Student: The target is the Flavobacteriaceae endonuclease YncB, of the thermonuclease family: MIKIKFYLFLFLCSALSFAKPLNGYVVAINDGDTFVLLDDTKTQHKIRLAEIDCPESGQPFGKNAKQFLSDLIFNKTVYCQVLNIDKYGREICKVYLEPNLKTYVSSELVKAGLAWHYKRYSNSIELDKFEKEARRCKRGLWAEPNAIAPWNWRRN

The starting design is a 91-residue minibinder: EKRYTAEERAEKALKEAEKEGKTDLAKYIRKVLNGDFDAKEFIEFAKKQTEEEYEVLQDALFVALEQGKISEEELKELFKKLAKIQKKKNQ

Predicted structure:
């Protein structure tokens, strides 16, 4: 009896102390890695996709990345895990298409050659693998010989 | 770090538009905040703005939603129309 209650308590505490779930309806796409969702209380959240960086809107492939994200998630419910909040007040999230977290949105952008794996903020071996594959196959960004990373583009 | 609300973003942008002498943008932000617009009017105005200026108008729409000046259904329909326009332009 007491041991069963203790295990249940540990499970609940563990679940509450990690990812903060945030699920909602995608009402707007701002660029390839930023969108707005409405949660079940109709509160809006500005979401920044975790672990990747997309071309800027004025940068080559910026509009392609934005349209790809729109085709993937606009007007749909998505399932987010909130990692932190950045200095711009955006929630940085791992975003998934399904409640079982099967399709990782950041992965889909990298596979399509429409985002960089943002190694400054991520050690993901899988995103690195997907970027290398997109480069090898010359997808999106990688069809051009001199793609400029967004963090370098912002410096110009 | 903390989230910024739509209201905080919209108020900041309104002050910046006034400071920069962007009177038409500032005036239209106020109209949207008060729910004093229709979808066709909003779309025609938004098409003329930069992406940054359009994001401010989005924040104003979210404030109007929170204050009950437009419905969630009206807001979703407006964004669907805007998305179709953007998709056509990108093709």
């Amino acid at each position: 009896m007491i041991k069963i209650k203790f295990y249940l308590f540990l499970f609940l505490c563990s679940a509450l102390s990690f990812a903060k779930p945030l699920n909602g309806y995608v009402v707007a796409i701002n660029d390839g890695d930023t969108f707005v969702l409405l949660d079940d209380t109709k509160t809006q959240h500005k979401i920044r996709l975790a672990e990747i960086d997309c071309p800027e809107s004025g940068q080559p492939f910026g509009k392609n990345a934005k349209q790809f994200l729109s085709d993937l998630i606009f007007n749909k419910t998505v399932y987010c895990q909130v990692l932190n909040i950045d200095k711009y007040g955006r929630e940085i999230c791992k975003v998934y298409l399904e409640p079982n977290l099967k399709t990782y949105v950041s992965s889909e952008l990298v596979k399509a050659g429409l985002a960089w794996h943002y190694k400054r903020y991520s050690n993901s071996i899988e995103l690195d693998k997907f970027e290398k594959e997109a480069r090898r196959c010359k997808r999106g960004l990688w069809a051009e010989p001199n793609a400029i990373a967004p963090w370098n583009w912002r410096r110009n | 770090e903390k989230r910024y609300t739509a209201e905080e973003r919209a108020e900041k942008a309104l002050k910046e538009a006034e400071k920069e002498g962007k009177t038409d943008l500032a005036k239209y932000i106020r109209k949207v905040l008060n729910g004093d617009f229709d979808a066709k009017e909003f779309i025609e105005f938004a098409k003329k703005q930069t992406e940054e200026e359009y994001e401010v108008l989005q924040d104003a729409l979210f404030v109007a939603l929170e204050q009950g000046k437009i419905s969630e259904e009206e807001l979703k329909e407006l964004f669907k129309k805007l998305a179709k326009i953007q998709k056509k332009k990108n093709q």

Where do they meet?

Tutor: Mostly along the target's strands. Binder helices 4 and 5 lay Phe62, Leu65 and Phe79 on a hydrophobic patch formed by target Val27, Val36 and Leu38. The binder's N-terminal loop reaches target Ile85 through Glu91, while binder glutamates pair with target Lys46 and Lys66. All the structures and binding effects we discuss come from computation, not measurement.

Student: What do E1Y, E55Y and K76P do together in the first round?

Tutor: They are expected to reduce affinity greatly, so the start remains the running best. Binder Glu1 lay against target residues 85 to 87, Glu55 paired with target Lys46, and Lys76 touched target Tyr25. The variant cannot be placed reliably. Proline may disrupt helix 5, but its effect is not isolated.

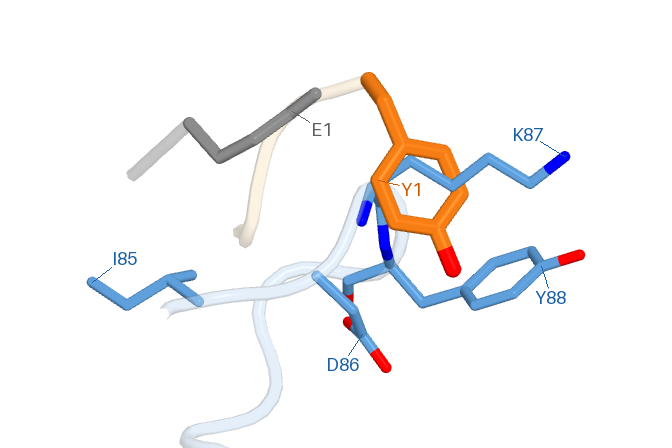
E1Y overlaid on the earlier pose, with the old side chain gray, the new one orange, and target Ile85, Asp86, Lys87 and Tyr88 blue. Each close-up shows one of several predicted models, with close polar atoms joined by dashes; the text goes by what most predictions agree on, which may be fewer bonds.

Student: What about K88E, in helix 5?

Tutor: Predicted binding is about the same, and the substitution is not kept. Neither side chain holds a contact with the target, although binder Asn90 leaves target Lys63.

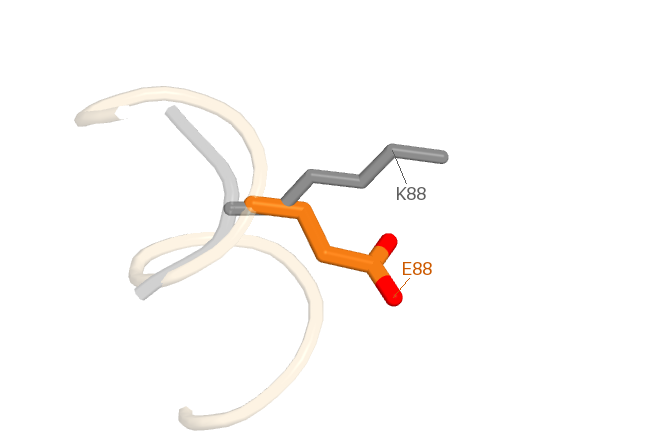
K88E, with no target residue close enough to draw.

Student: And K88E combined with E1Q and E51Y?

Tutor: By the model, this design is more likely to bind, and it becomes the running best. Binder Gln1 hydrogen-bonds to the backbone of target Lys87. In helix 4, Tyr51 trades glutamate's links to target Ser57 and Lys66 for packing against target Asn30 and Asp31, with a hydrogen bond to the latter. Since K88E alone did little, the gain probably involves the other two, in unknown shares.

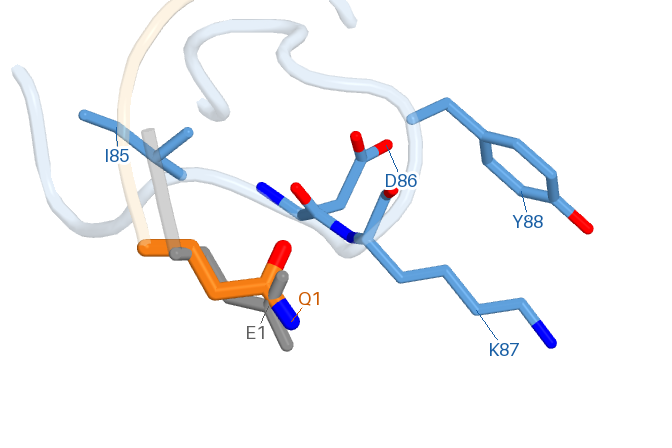
E1Q beside target Ile85, Asp86, Lys87 and Tyr88.

Student: How does R3L fare, in the N-terminal loop?

Tutor: It is expected to reduce affinity and is dropped. Binder Arg3 forms a salt bridge with target Glu91, rests on target His45 and hydrogen-bonds to the backbone of target Gln44. Leucine's side chain can make neither polar link and only grazes target Ile85 and Gly89. Binder Gln1 and Tyr4 also lose contacts, suggesting that arginine steadies the loop.

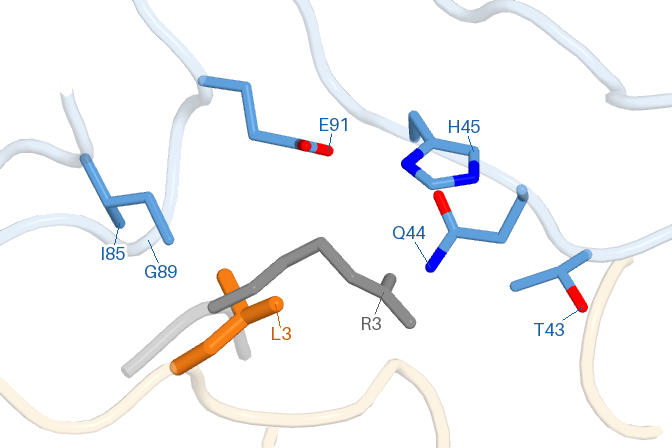
R3L among target Gln44, His45, Ile85, Gly89 and Glu91.

Student: What comes of F62M, K76F and F79P?

Tutor: The model makes binding far less likely, and none is kept. Binder Phe62 and Phe79 covered the hydrophobic patch, with Lys76 against target Tyr25, but now no dependable arrangement emerges. Losing both rings and putting proline in a helix could each contribute.

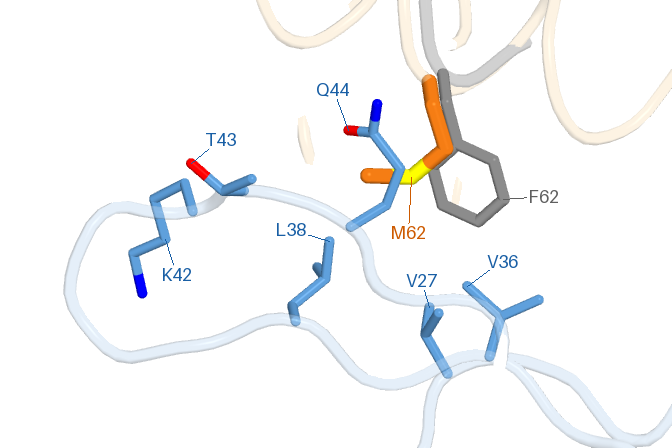
F62M overlaid on the earlier pose, near target Val27, Val36, Leu38 and Gln44.

Student: And Q86E, in helix 5?

Tutor: This substitution is expected to enhance affinity and joins the running best. Binder Gln86 only brushed target Lys66 and Gln67, whereas glutamate forms a salt bridge with that lysine. The charge pair plausibly outweighs a lost hydrogen bond between binder Asn90 and target Gln67.

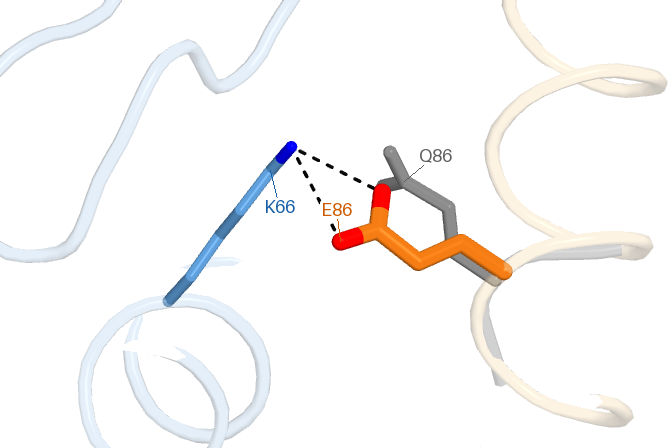
Q86E beside target Lys66.

Student: What does K27E do in helix 2?

Tutor: Expected affinity is essentially unchanged, so binder Lys27 stays. Neither residue has a lasting partner on the target, which may be why reversing the charge matters so little.

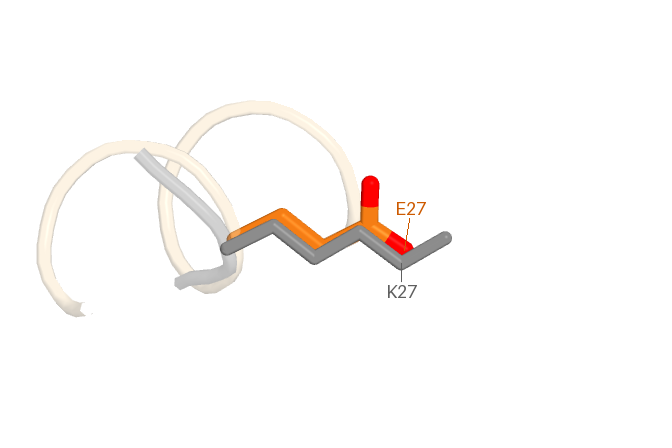
K27E, with no target residue near enough to show.

Student: How about F79Q, in helix 5?

Tutor: A large reduction in affinity is predicted, and it is discarded. Binder Phe79 sits against target Val27, Ala28 and Phe74, and with glutamine the binder's placement becomes uncertain. A polar amide is probably a poor replacement for a broad ring on that nonpolar surface.

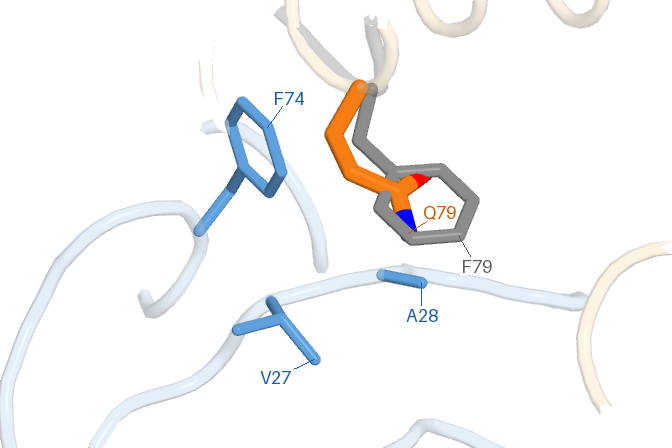
F79Q overlaid on the earlier pose, near target Val27, Ala28 and Phe74.

Student: What happens with Y51F?

Tutor: The variant is about as likely to bind, by the model, so tyrosine stays. Phenylalanine keeps the packing against target Asn30, Asp31 and Ser57 but lacks the hydroxyl that bonded to Asp31. That hydrogen bond therefore seems dispensable.

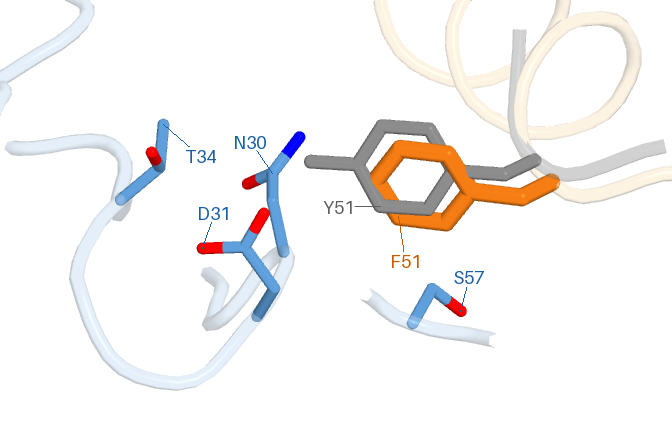
Y51F beside target Asn30, Asp31, Thr34 and Ser57.

Student: And L65I, in helix 4?

Tutor: It is expected to reduce affinity sharply and is not carried forward. Binder Leu65 leans on target Leu38, while the isoleucine variant has no trustworthy placement. Though equal in size, isoleucine branches nearer the backbone, which may suit both the helix and the patch less well.

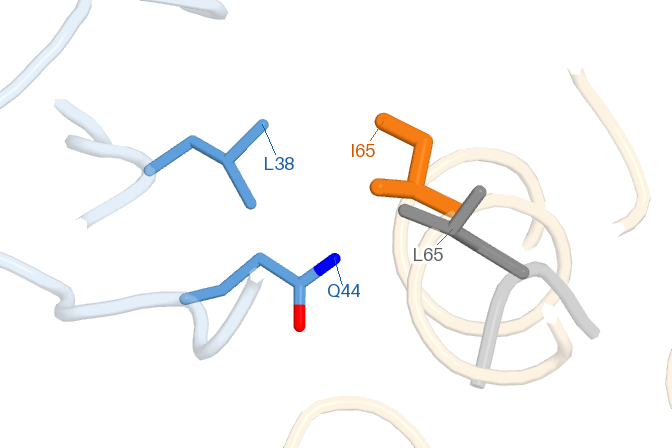
L65I near target Leu38 and Gln44.

Student: What does F62S do in the same helix?

Tutor: Binding becomes much less likely in the model, so binder Phe62 stays. Its ring spans target Val27, Val36, Leu38 and Gln44. Little serine reaches only Gln44, presumably leaving the hydrophobic residues uncovered. Binder Tyr4 and Tyr51 lose contacts too.

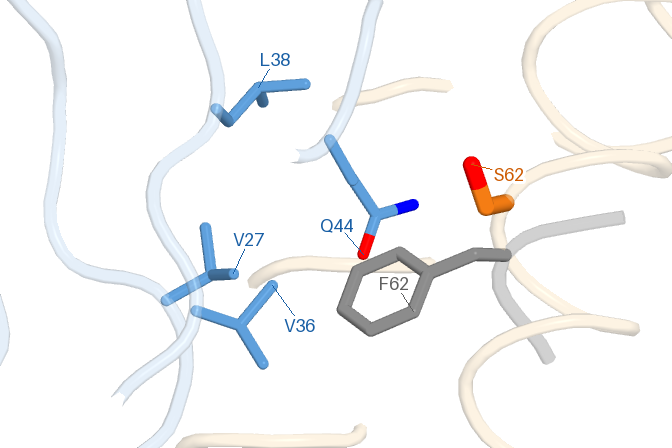
F62S facing target Val27, Val36, Leu38 and Gln44.

Student: How does the round with L65A go?

Tutor: Predicted affinity falls steeply, and leucine is retained. Again the binder finds no settled position. Alanine favors helices but is probably too short to reach target Leu38. Taken with isoleucine, this suggests that leucine's reach and shape both matter.

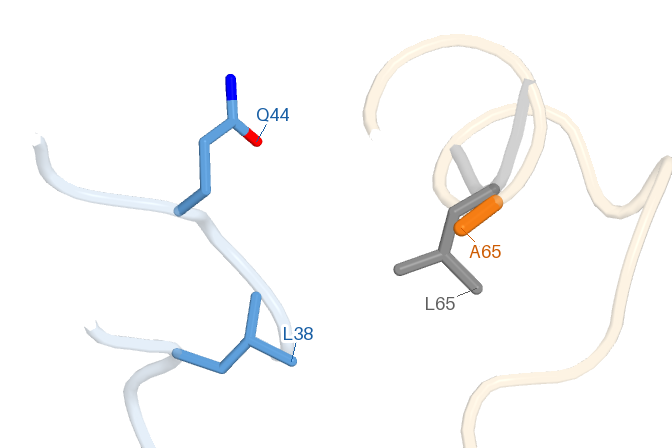
L65A near target Leu38 and Gln44.

Student: What about Q1N, R3Y and F62E together?

Tutor: That design is far less likely to bind, by the model, and is set aside. Binder Gln1 touched target Ile85, Arg3 paired with target Glu91, and Phe62 covered the patch. The new contacts cannot be read reliably. Removing a salt bridge and putting charge on a hydrophobic surface could both hurt, but this round cannot apportion blame.

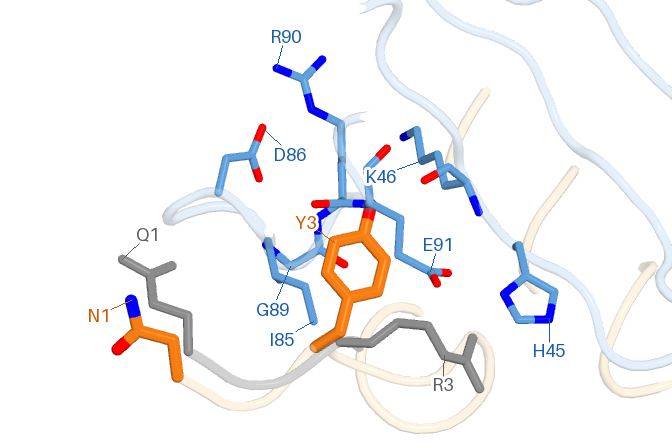
R3Y and Q1N overlaid on the earlier pose, near target His45, Lys46, Ile85 and Glu91.

Student: And A60I, in helix 4?

Tutor: It is expected to enhance affinity and enters the running best. Neither residue steadily touches the target, so direct contacts don't explain this. Elsewhere, binder Arg9 gains hydrogen bonds to the backbone of target Tyr88 and Gly89, and binder Gln1 meets target Lys87. Binder Tyr4 loses its backbone bond to target Gly89, and Tyr51 loses its packing on target Asn30 and bond to target Asp31. The larger side chain may shift the binder's own packing.

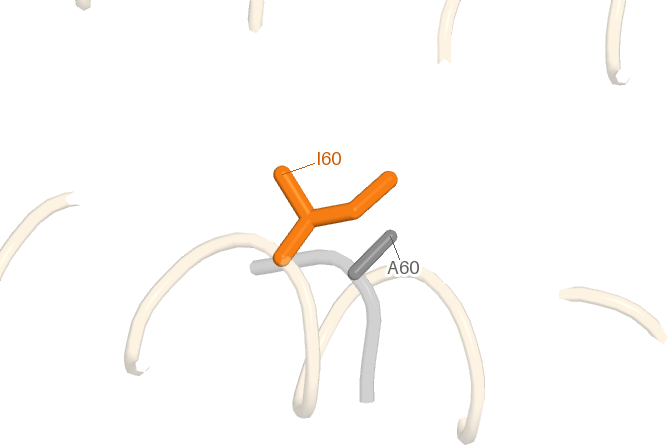
A60I, with no target residue within drawing distance.

Student: What does F62M do on its own?

Tutor: The model expects reduced affinity, so it is not adopted. Methionine keeps target Gln44 but misses Val27, Val36 and Leu38. Binder Glu55, Asp59 and Leu65 also lose contacts, although binder Gln58 gains one with target Ala28. A flexible hydrophobic chain apparently cannot replace the ring's broad face.

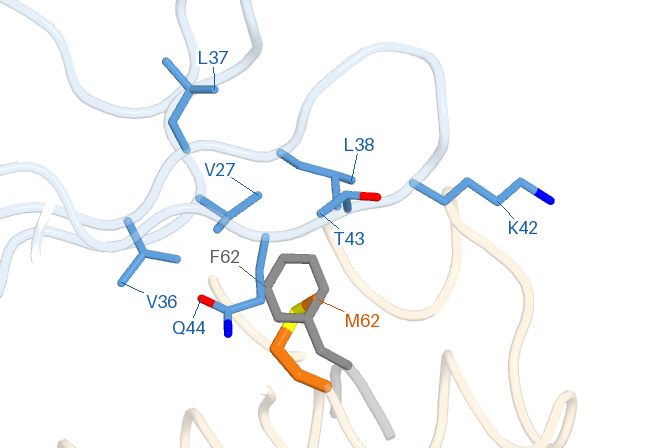
F62M facing target Val27, Val36, Leu38 and Gln44.

Student: Which design is best overall?

Tutor: The one carrying E1Q, E51Y, A60I, Q86E and K88E, which by the model is far more likely to bind than the start and has a confidently predicted interface: QKRYTAEERAEKALKEAEKEGKTDLAKYIRKVLNGDFDAKEFIEFAKKQTYEEYEVLQDILFVALEQGKISEEELKELFKKLAKIEKEKNQ

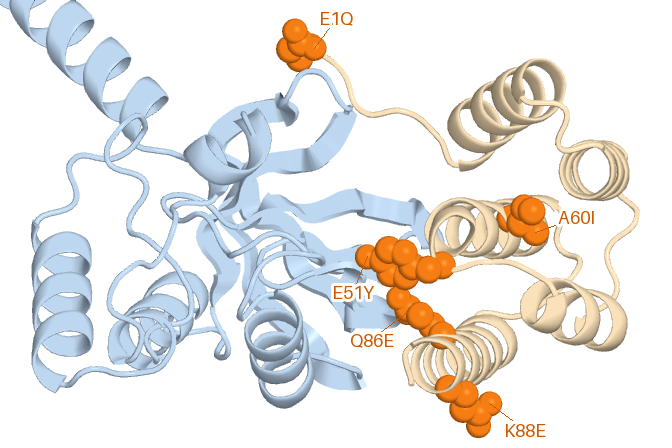
The final complex, with the target pale blue, the binder pale orange and side chains that differ from the start as orange spheres.

Student: So what does this target want from a binder?

Tutor: The predictions favor phenylalanines at binder positions 62 and 79 and leucine at 65, on and beside the target's hydrophobic patch. Around it they favor complementary charges, with binder Arg3 facing target Glu91 and binder Glu86 facing target Lys66. Binder Glu55 and Asp59 pair with target Lys46, though neither is tested alone. Isoleucine is preferred to alanine at 60, probably indirectly, while 27 and 88 tolerate charge reversal and 51 needs no hydroxyl. The predictions argue against shrinking, reshaping or adding polarity to the hydrophobic anchors, and against losing Arg3. Proline in helix 5 also looks risky, though it appears only alongside other substitutions.